# Fitting an antibody to an SCP domain

How does an antibody grip a surface that mixes charge, exposed backbone and nonpolar side chains? This site, on an SCP domain-containing protein from Actinomycetota, places arginine-bearing helices beside a loop containing cysteine, methionine and phenylalanine. A binder must cover the nonpolar parts while satisfying any polar groups it buries.

Target sequence: MYCGVNVLRGAFRLASVRGNGPLNRSSLLKVNAVRRCGFSHTPCGMSFMATFRRAGYLPARALGENLAWGQAELGSPLQTLAAWLESPPHRANLLSGRWRDLGIAVQQGRIFGHDDVSLWVMEFGRR

Starting antibody Fv: VH: DVQLQESGPGLVKPSQSLSLTCSVTGYSITSAAYWNWIRQFPGNKLEWMGYIDGDGDTFYNPSLKNRVSITRDTSKNQFFLKLNSVTAEDTARYYCTRDYSHSSYWGQGTLVTVSA VL: DIVMTQSQKFMSTSVGDRVSITCKASQNIGEYLAWYQQKPGQSPKLLIYSASNRYTGVPDRFTGSGSGTDFTLTINNMKSEDLADYFCQQPFSDTFTFGAGTKLELK

Structure prediction before any mutation:
């Protein structure tokens, strides 16, 4: 997934984003909460910012987040990136010059009542 | 159906502590959700005070963090508010709430008056 | 803290009217805004989440719109049971904050 994002950004002449430990931890906290509580940027009643705070990423100048899930091949890294590119708000996050940092997490298994699901959280930030 | 009921003393003297109980039925407080205390002042202003989540982790409104604590008793399916060093400005209707993804359930609220 | 401003404390209206209640955030909160209705003697009830999504059981005459800093709750074909206080609330930051409320009254 990291390589795919930076290949994509390079094709649009954007700076690469760096893998960021706190944002990876925030993405992991978010994907776990989304799996437990449903497909939402504020799962389980939390604020949007809550996982960023718990992970130690805050304070930040800017934050963004893309969520997706899909069964089988539709949940693959390439298909997930393709789906986000087709969605204007998700594409805007992928191709924004605002970010310096990237976090990624995925959960696989029986999710939302469906078998063979990949659930993705991608978080963007600038401190 | 989840139901929340606040209980506790309706009158508290200045400088003392306010203690309230939220009794929850229809849903376990250890399940994934935010369990909040929110108060409503005379004149209708709402203030979020803090939460305890399903794992027992807490977070408090920074304006209140030195005075507020939220705890729970999972065997009774209850969570509690303690507010220390109260003044007349703490007179309000106190609600306990459950927030989940895209839903919010509120108790009926209990009036607490701080008066000498 | 993110300040939520409802510039109209009171709004006078009539049954059948279209009513718009505004809320302004002190910073960009994306679409992370909720609207609550509170009738006299009742606790607040969720109407709208994520700026524009109606909560379960909310009539379709209630619509939410806006993003970023400027948000609107619109009631089409206002009914007498819609007379209440209306609050916006942001779940964007860790400290949840509410607007001061708008009271909807009959002319």
């Amino acid at each position: 997934m990291y390589c795919g994002v930076n290949v994509l950004r390079g094709a649009f002449r954007l700076a690469s984003v760096r893998g960021n430990g706190p944002l990876n931890r925030s993405s992991l906290l978010k994907v776990n909460a989304v799996r437990r509580c449903g497909f939402s940027h504020t799962p389980c009643g939390m604020s949007f910012m809550a996982t960023f705070r718990r992970a130690g990423y805050l304070p930040a100048r800017a934050l963004g987040e893309n969520l997706a899930w899909g069964q089988a091949e539709l949940g693959s890294p390439l298909q997930t990136l393709a789906a986000w590119l087709e969605s204007p708000p998700h594409r805007a996050n992928l191709l924004s010059g605002r970010w310096r940092d990237l976090g990624i997490a995925v959960q696989q298994g029986r999710i939302f009542g469906h078998d063979d699901v990949s659930l993705w959280v991608m978080e963007f930030g600038r401190r | 159906d989840v139901q929340l009921q606040e209980s506790g003393p309706g009158l508290v003297k200045p400088s003392q502590s306010l203690s309230l109980t939220c009794s929850v039925t229809g849903y376990s407080i250890t399940s994934a959700a935010y369990w909040n205390w929110i108060r409503q002042f005379p004149g209708n202003k709402l203030e979020w005070m803090g939460y305890i989540d399903g794992d027992g982790d807490t977070f408090y409104n920074p304006s209140l963090k030195n005075r507020v604590s939220i705890t729970r008793d999972t065997s009774k399916n209850q969570f509690f508010l303690k507010l220390n060093s109260v003044t007349a400005e703490d007179t309000a209707r106190y609600y306990c709430t459950r927030d989940y993804s895209h839903s919010s359930y509120w108790g009926q609220g209990t009036l607490v008056t701080v008066s000498a | 803290d993110i300040v939520m401003t409802q510039s109209q404390k009171f709004m006078s209206t009539s049954v059948g009217d279209r009513v718009s209640i505004t809320c302004k955030a002190s910073q960009n909160i994306g679409e992370y805004l909720a609207w609550y209705q509170q009738k006299p003697g009742q606790s607040p009830k969720l109407l709208i989440y994520s700026a524009s999504n109606r909560y379960t059981g909310v009539p379709d005459r209630f619509t939410g719109s806006g993003s970023g800093t400027d948000f609107t709750l619109t009631i089409n074909n206002m009914k007498s049971e819609d007379l209440a206080d209306y609050f916006c609330q942001q779940p964007f930051s860790d400290t949840f904050t509410f607007g001061a409320g708008t009271k909807l009254e009959l002319k």

All structures and effects on binding described here are inferred by computation, not observed in experiments. Numbering is sequential along each chain. Binder residues are labelled VH or VL, and all others belong to the target.

In the starting model, VH meets the target's C37, C44 and arginines R36, R53 and R54, while VL lies along H41, T42 and S47 to M49 and also reaches R53. Each step edits the best design so far and is compared with it.

## Step 1: VH D to E at position 57, VL P to Y at position 91

This pair is predicted to improve binding and is carried forward. In CDR-L3, VL Y91 keeps proline's backbone hydrogen bond with F48 and adds packing against T42. VH position 57, in CDR-H2, makes no stable contact with either acid, so the tyrosine is the likelier contributor. Elsewhere, VL D94 gains a backbone hydrogen bond to S47, and VH Y34 trades its backbone bond with C44 for packing.

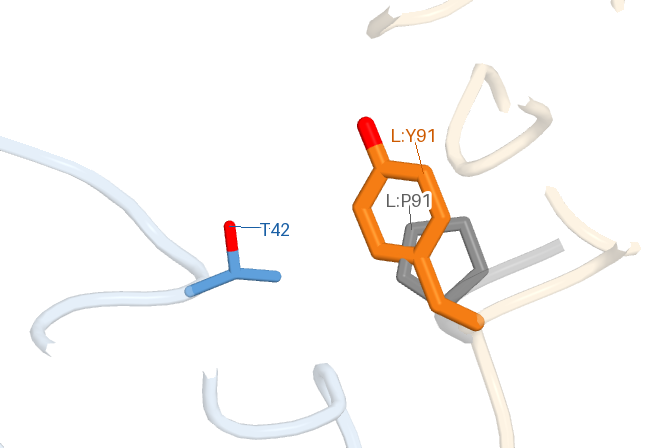
VL P to Y at position 91 beside T42, with the old side chain gray, the new one orange and target residues blue. Each close-up shows one of several predicted models, with close polar atoms joined by dashes; only those that persist from model to model count as bonds in the text.

## Step 2: VH A to L at position 32, VH S to A at position 101

The variant scores far below the best design so far. In CDR-H1, VH L32 extends alanine's packing on C44 to R36 and C37. VH position 101, in CDR-H3, only grazes C37, C44 and G45 before and after. These contacts do not explain the loss, though crowding or the missing hydroxyl might.

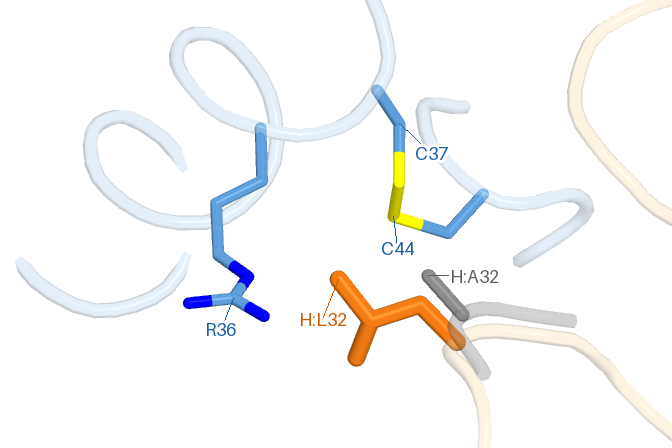
VH A to L at position 32, with R36, C37 and C44.

## Step 3: VL Y to V at position 91, VL F to Q at position 96

A large predicted loss follows. VL V91 retains the backbone bond with F48 but no longer reaches T42, and VL Q96 gives up phenylalanine's packing on S47. CDR-L3 probably needs the broad surfaces of these rings to cover the target loop.

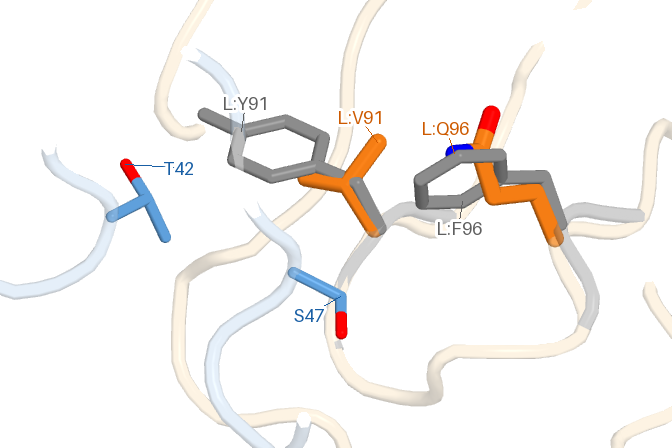
VL Y to V at position 91 and F to Q at position 96, with T42 and S47.

## Step 4: VL S to T at position 93, VL D to Y at position 94

These CDR-L3 edits are predicted to be severely damaging, and the variant cannot be placed reliably. VL S93 only brushes S47 and M49, whereas VL D94 hydrogen-bonds to S47, packs on A50 and forms a salt bridge with R53. Tyrosine cannot supply that charge, a plausible cause.

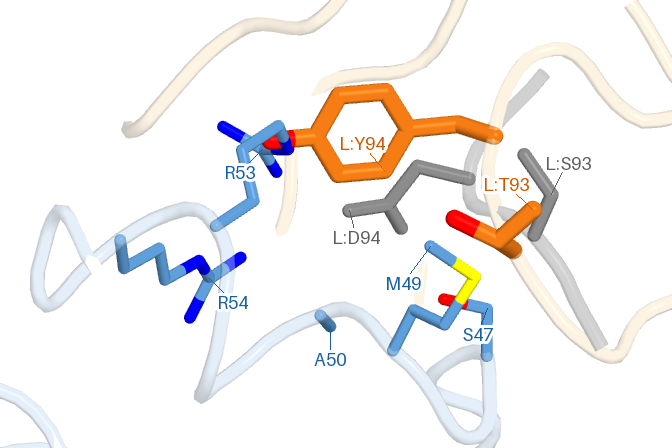
VL S to T at position 93 and D to Y at position 94, overlaid on the earlier pose near S47 and R53.

## Step 5: VH Y to I at position 51, VL Y to L at position 91

The modelled interface deteriorates. In CDR-H2, VH I51 lacks the hydroxyl needed for tyrosine's hydrogen bond to R53. VL L91 keeps its backbone bond but loses T42. Packing around C44 also thins, and new contacts with S40, M46 and the C44 backbone apparently do not compensate.

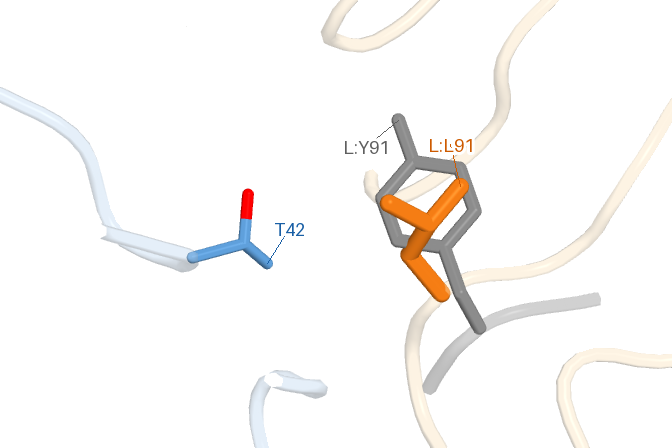
VL Y to L at position 91, beside T42.

## Step 6: VL Y to F at position 32, VL F to Y at position 92

The result is a predicted gain, and both edits are kept. VL F32, in CDR-L1, still packs on H41, T42 and F48. VL Y92, in CDR-L3, retains both packing and backbone hydrogen bonds with F48 and M49. Both rings survive while one loses a hydroxyl and the other gains one, and the unchanged contacts leave the improvement unexplained.

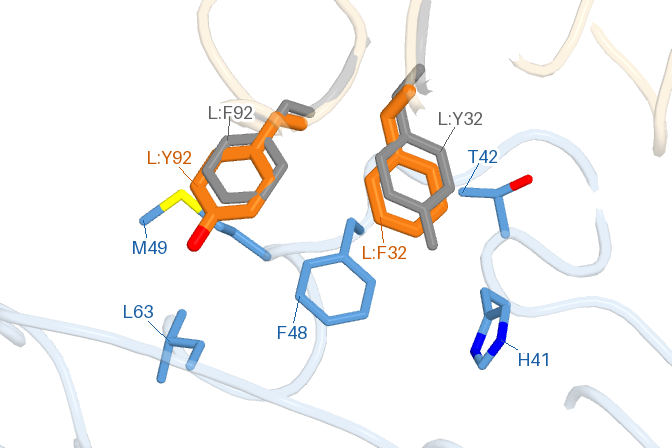
VL Y to F at position 32 and F to Y at position 92, with H41, T42, F48 and M49.

## Step 7: VH Y to D at position 51, VL D to I at position 94

Predicted binding is greatly impaired, with no dependable pose. The edits remove both the VH Y51 hydrogen bond and the VL D94 salt bridge to R53. An acid at VH position 51 might seem to suit arginine, but aspartate may be too short to take tyrosine's place.

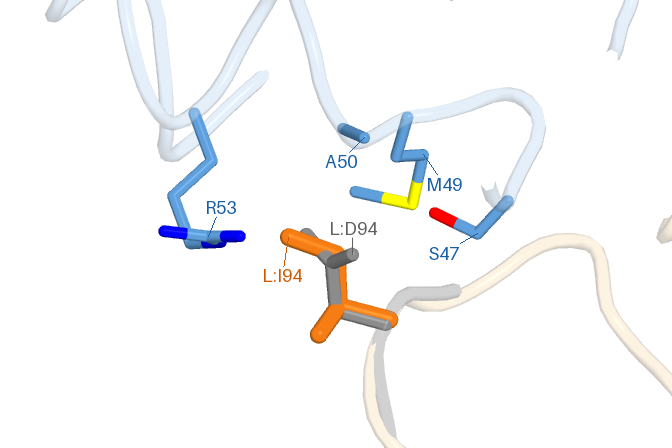
VL D to I at position 94, overlaid on the earlier pose near S47, A50 and R53.

## Step 8: VH D to W at position 53, VL F to K at position 96

This design scores below the best design so far. In CDR-H2, VH W53 exchanges a salt bridge with R54 for packing on C44. VL K96 loses the packing on S47 and merely skims G45. The new ring contact seems a poor trade for an ion pair and an established aromatic contact.

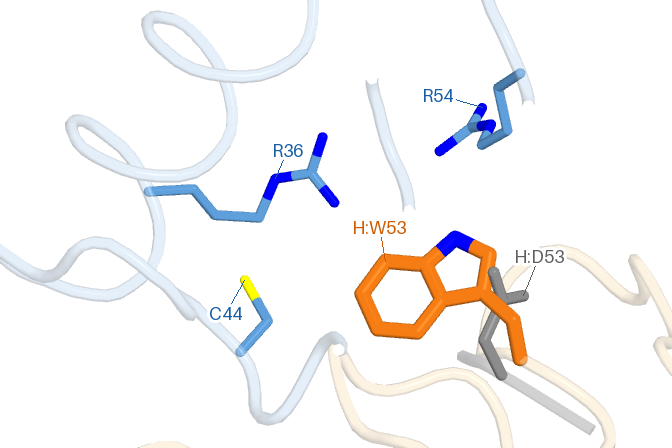
VH D to W at position 53, with R36, C44 and R54.

## Step 9: VH A to Y at position 32, VH Y to D at position 51

The pair is predicted to be highly damaging and yields no trustworthy pose. VH A32 had packed on R36 and C44, where a ring may be cramped, and VH Y51 had bonded to R53. Aspartate at VH position 51 also accompanies the uncertain pose in step 7, which casts suspicion on it without isolating it.

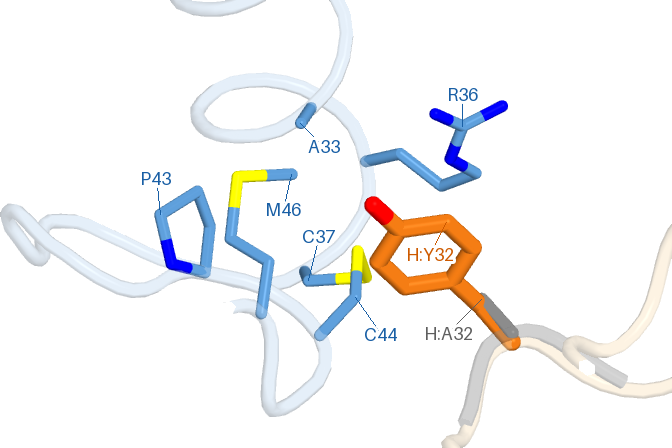
VH A to Y at position 32, overlaid on the earlier pose near R36, C37 and C44.

## Step 10: VH D to Y at position 53, VL Y to L at position 92

Together these are predicted to impair binding. VL L92 preserves the contacts with F48 and M49, but VH Y53 forfeits the R54 salt bridge and hardly meets C44. VH Y34 also loses its hydrogen bond to R54. New salt bridges from VH D55 to R54 and VH E57 to R53 appear insufficient to offset the changes.

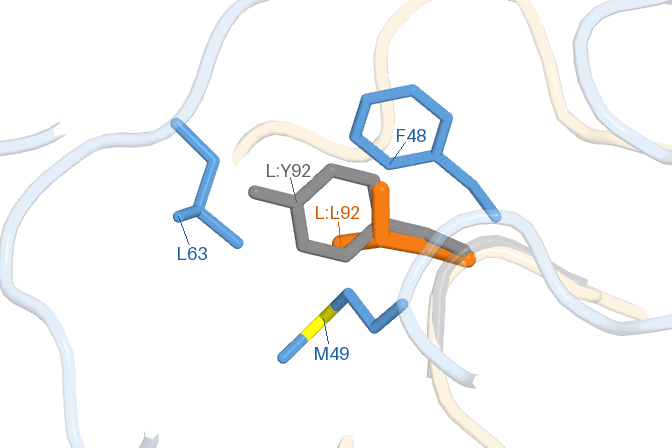
VL Y to L at position 92, with F48, M49 and L63.

## Step 11: VH A to L at position 32, VH Y to W at position 100

The modelled interface deteriorates sharply. VH L32 adds C37 to its packing partners, while VH W100, in CDR-H3, rests on C37 and C44 as tyrosine did. No lost contact accounts for this, but enlarging both side chains against the same cysteines may crowd them.

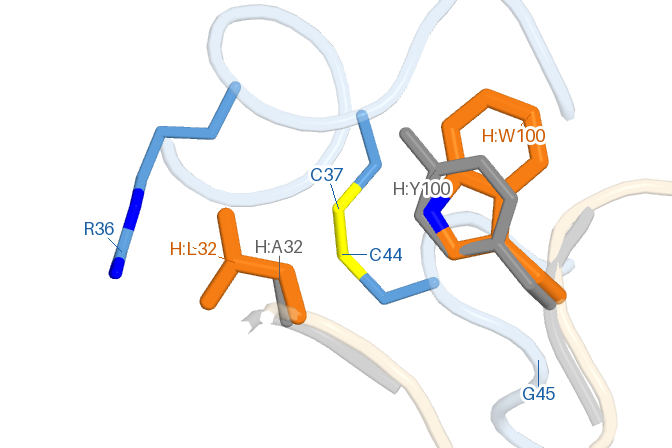
VH A to L at position 32 and Y to W at position 100, with R36, C37 and C44.

## Step 12: VH A to Y at position 32, VL Y to E at position 91

The outcome is a predicted loss. VH Y32 reaches C37 as well as R36 and C44, and VH H102 gains packing on S40. VL E91 keeps the F48 backbone bond but, like valine and leucine, misses T42. The tyrosine at VH position 32 can evidently fit into a pose, so it alone need not explain step 9.

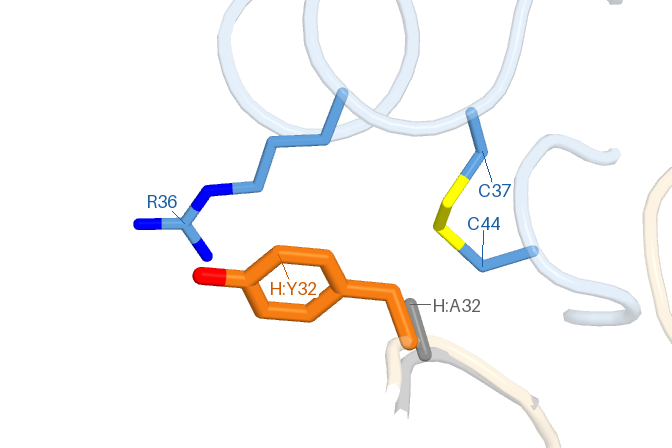
VH A to Y at position 32, with R36, C37 and C44.

## Step 13: VH F to L at position 59, VL Y to A at position 92

This variant scores far below the best design so far. In CDR-H2, VH L59 still packs on R53. VL A92 keeps its backbone bonds but loses the packing on F48 and M49, and VL D94 loses its backbone bond to S47. Backbone pairing probably needs side-chain cover here.

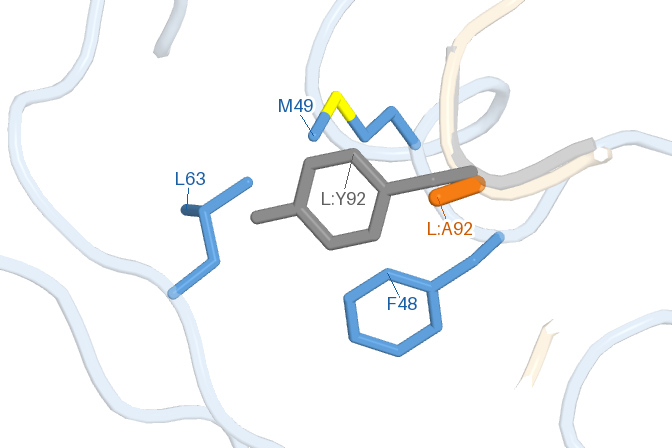
VL Y to A at position 92, with F48, M49 and L63.

## Step 14: VL Y to E at position 91, VL S to F at position 93

A large loss is predicted, and the pose becomes uncertain. The ring that packed on T42 is gone, while a bulky one replaces the small serine beside S47 and M49. Since VL E91 permits a pose in step 12, VL F93 may be adding to the disruption.

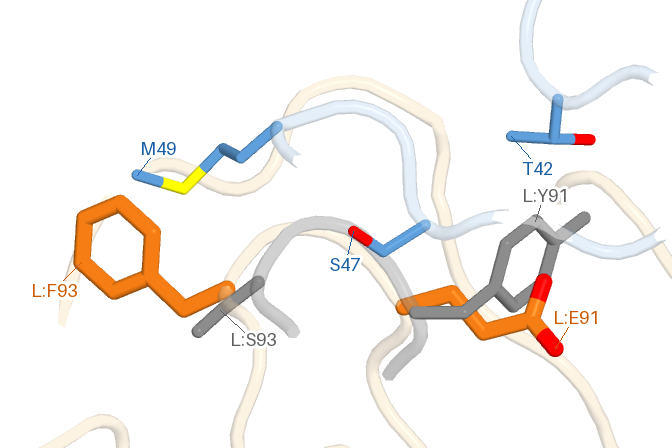
VL Y to E at position 91 and S to F at position 93, overlaid on the earlier pose near T42, S47 and M49.

## Step 15: VH D to N at position 99, VL G to K at position 30

These edits are predicted to be advantageous and are carried forward. In CDR-L1, glycine made no stable contact, whereas VL K30 packs on F48 and hydrogen-bonds to the L63 backbone. Lysine's long chain and terminal amine suit both jobs, despite the like charge of nearby R98. VH N99, in CDR-H3, only grazes C44 and G45, as aspartate did, and VH S101 loses a hydrogen bond to the C44 backbone. Lysine offers the clearer explanation, although removing the acid may matter too.

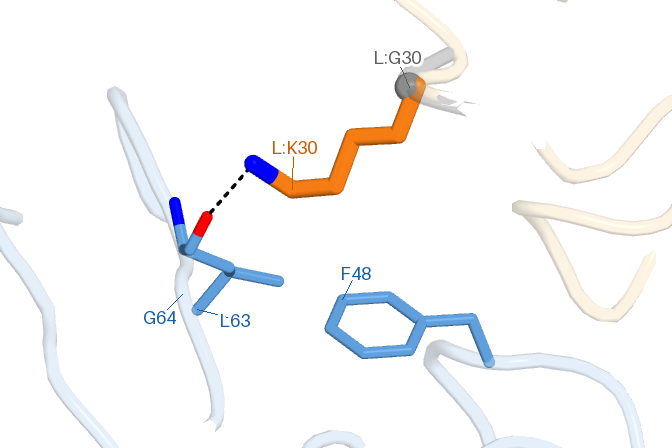
VL G to K at position 30, with F48, L63 and G64.

## Step 16: VH F to D at position 59, VL F to I at position 32

The combination is predicted to impair binding. VH D59 replaces packing on R53 with a salt bridge, but VH Y51 loses its bond to that arginine, and VL D94 loosens its hold on S47 and A50. VL I32 keeps F48 while losing H41 and T42. Lost ring coverage seems to outweigh the ion pair and new hydrogen bonds to the C37 and C44 backbone.

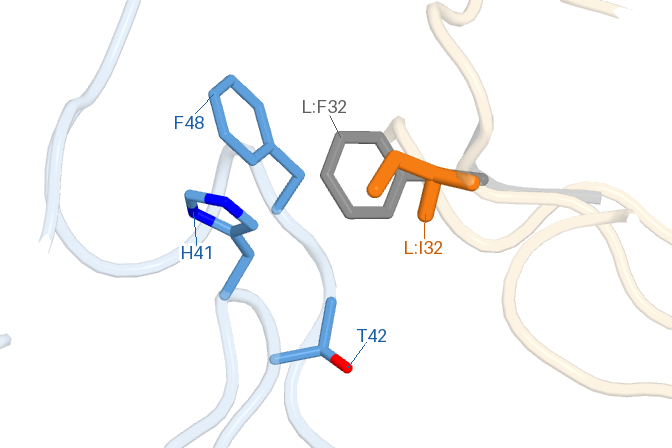
VL F to I at position 32, with H41, T42 and F48.

## The best design and what the target wants

The design from step 15 is the best overall, scoring far above the start with a confidently modelled interface. It carries VH E57 and N99, and VL K30, F32, Y91 and Y92.

Final sequence: VH: DVQLQESGPGLVKPSQSLSLTCSVTGYSITSAAYWNWIRQFPGNKLEWMGYIDGDGETFYNPSLKNRVSITRDTSKNQFFLKLNSVTAEDTARYYCTRNYSHSSYWGQGTLVTVSA VL: DIVMTQSQKFMSTSVGDRVSITCKASQNIKEFLAWYQQKPGQSPKLLIYSASNRYTGVPDRFTGSGSGTDFTLTINNMKSEDLADYFCQQYYSDTFTFGAGTKLELK

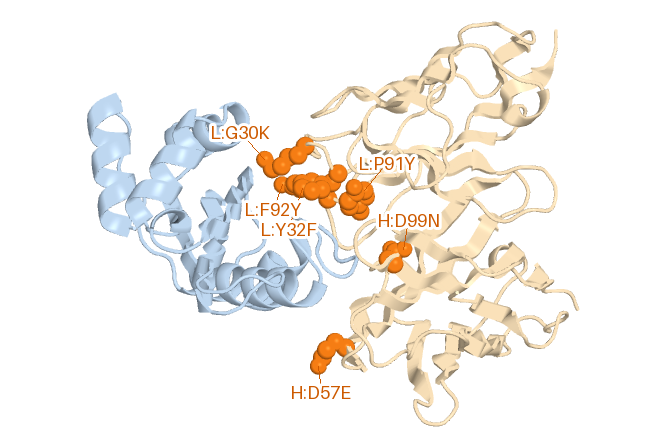
The final complex, with the target pale blue, the binder pale orange and side chains that differ from the start as orange spheres.

Because edits always come in pairs, preferences at single positions remain inferences. The predictions favor aromatic cover for the target loop: VL F32 on H41, T42 and F48, VL Y91 on T42, VL Y92 on F48 and M49, and VL F96 on S47. Backbone hydrogen bonds from VL positions 91 and 92 accompany this packing, and a long donor such as VL K30 extends the interface to L63.

Around R53, they favor an acid at VL position 94, a hydrogen-bonding tyrosine at VH position 51 and a ring at VH position 59. VH D53 also seems worth keeping, although its R54 salt bridge is not a steady feature of the final model. Near the cysteines, they favor a small VH A32, with VH Y34 and Y100 providing packing and VH S101 bonding to the C37 backbone.

The predictions argue against added bulk at VH position 32 or VL position 93, replacing the interface rings with smaller or charged side chains, and removing the polar partners of R53.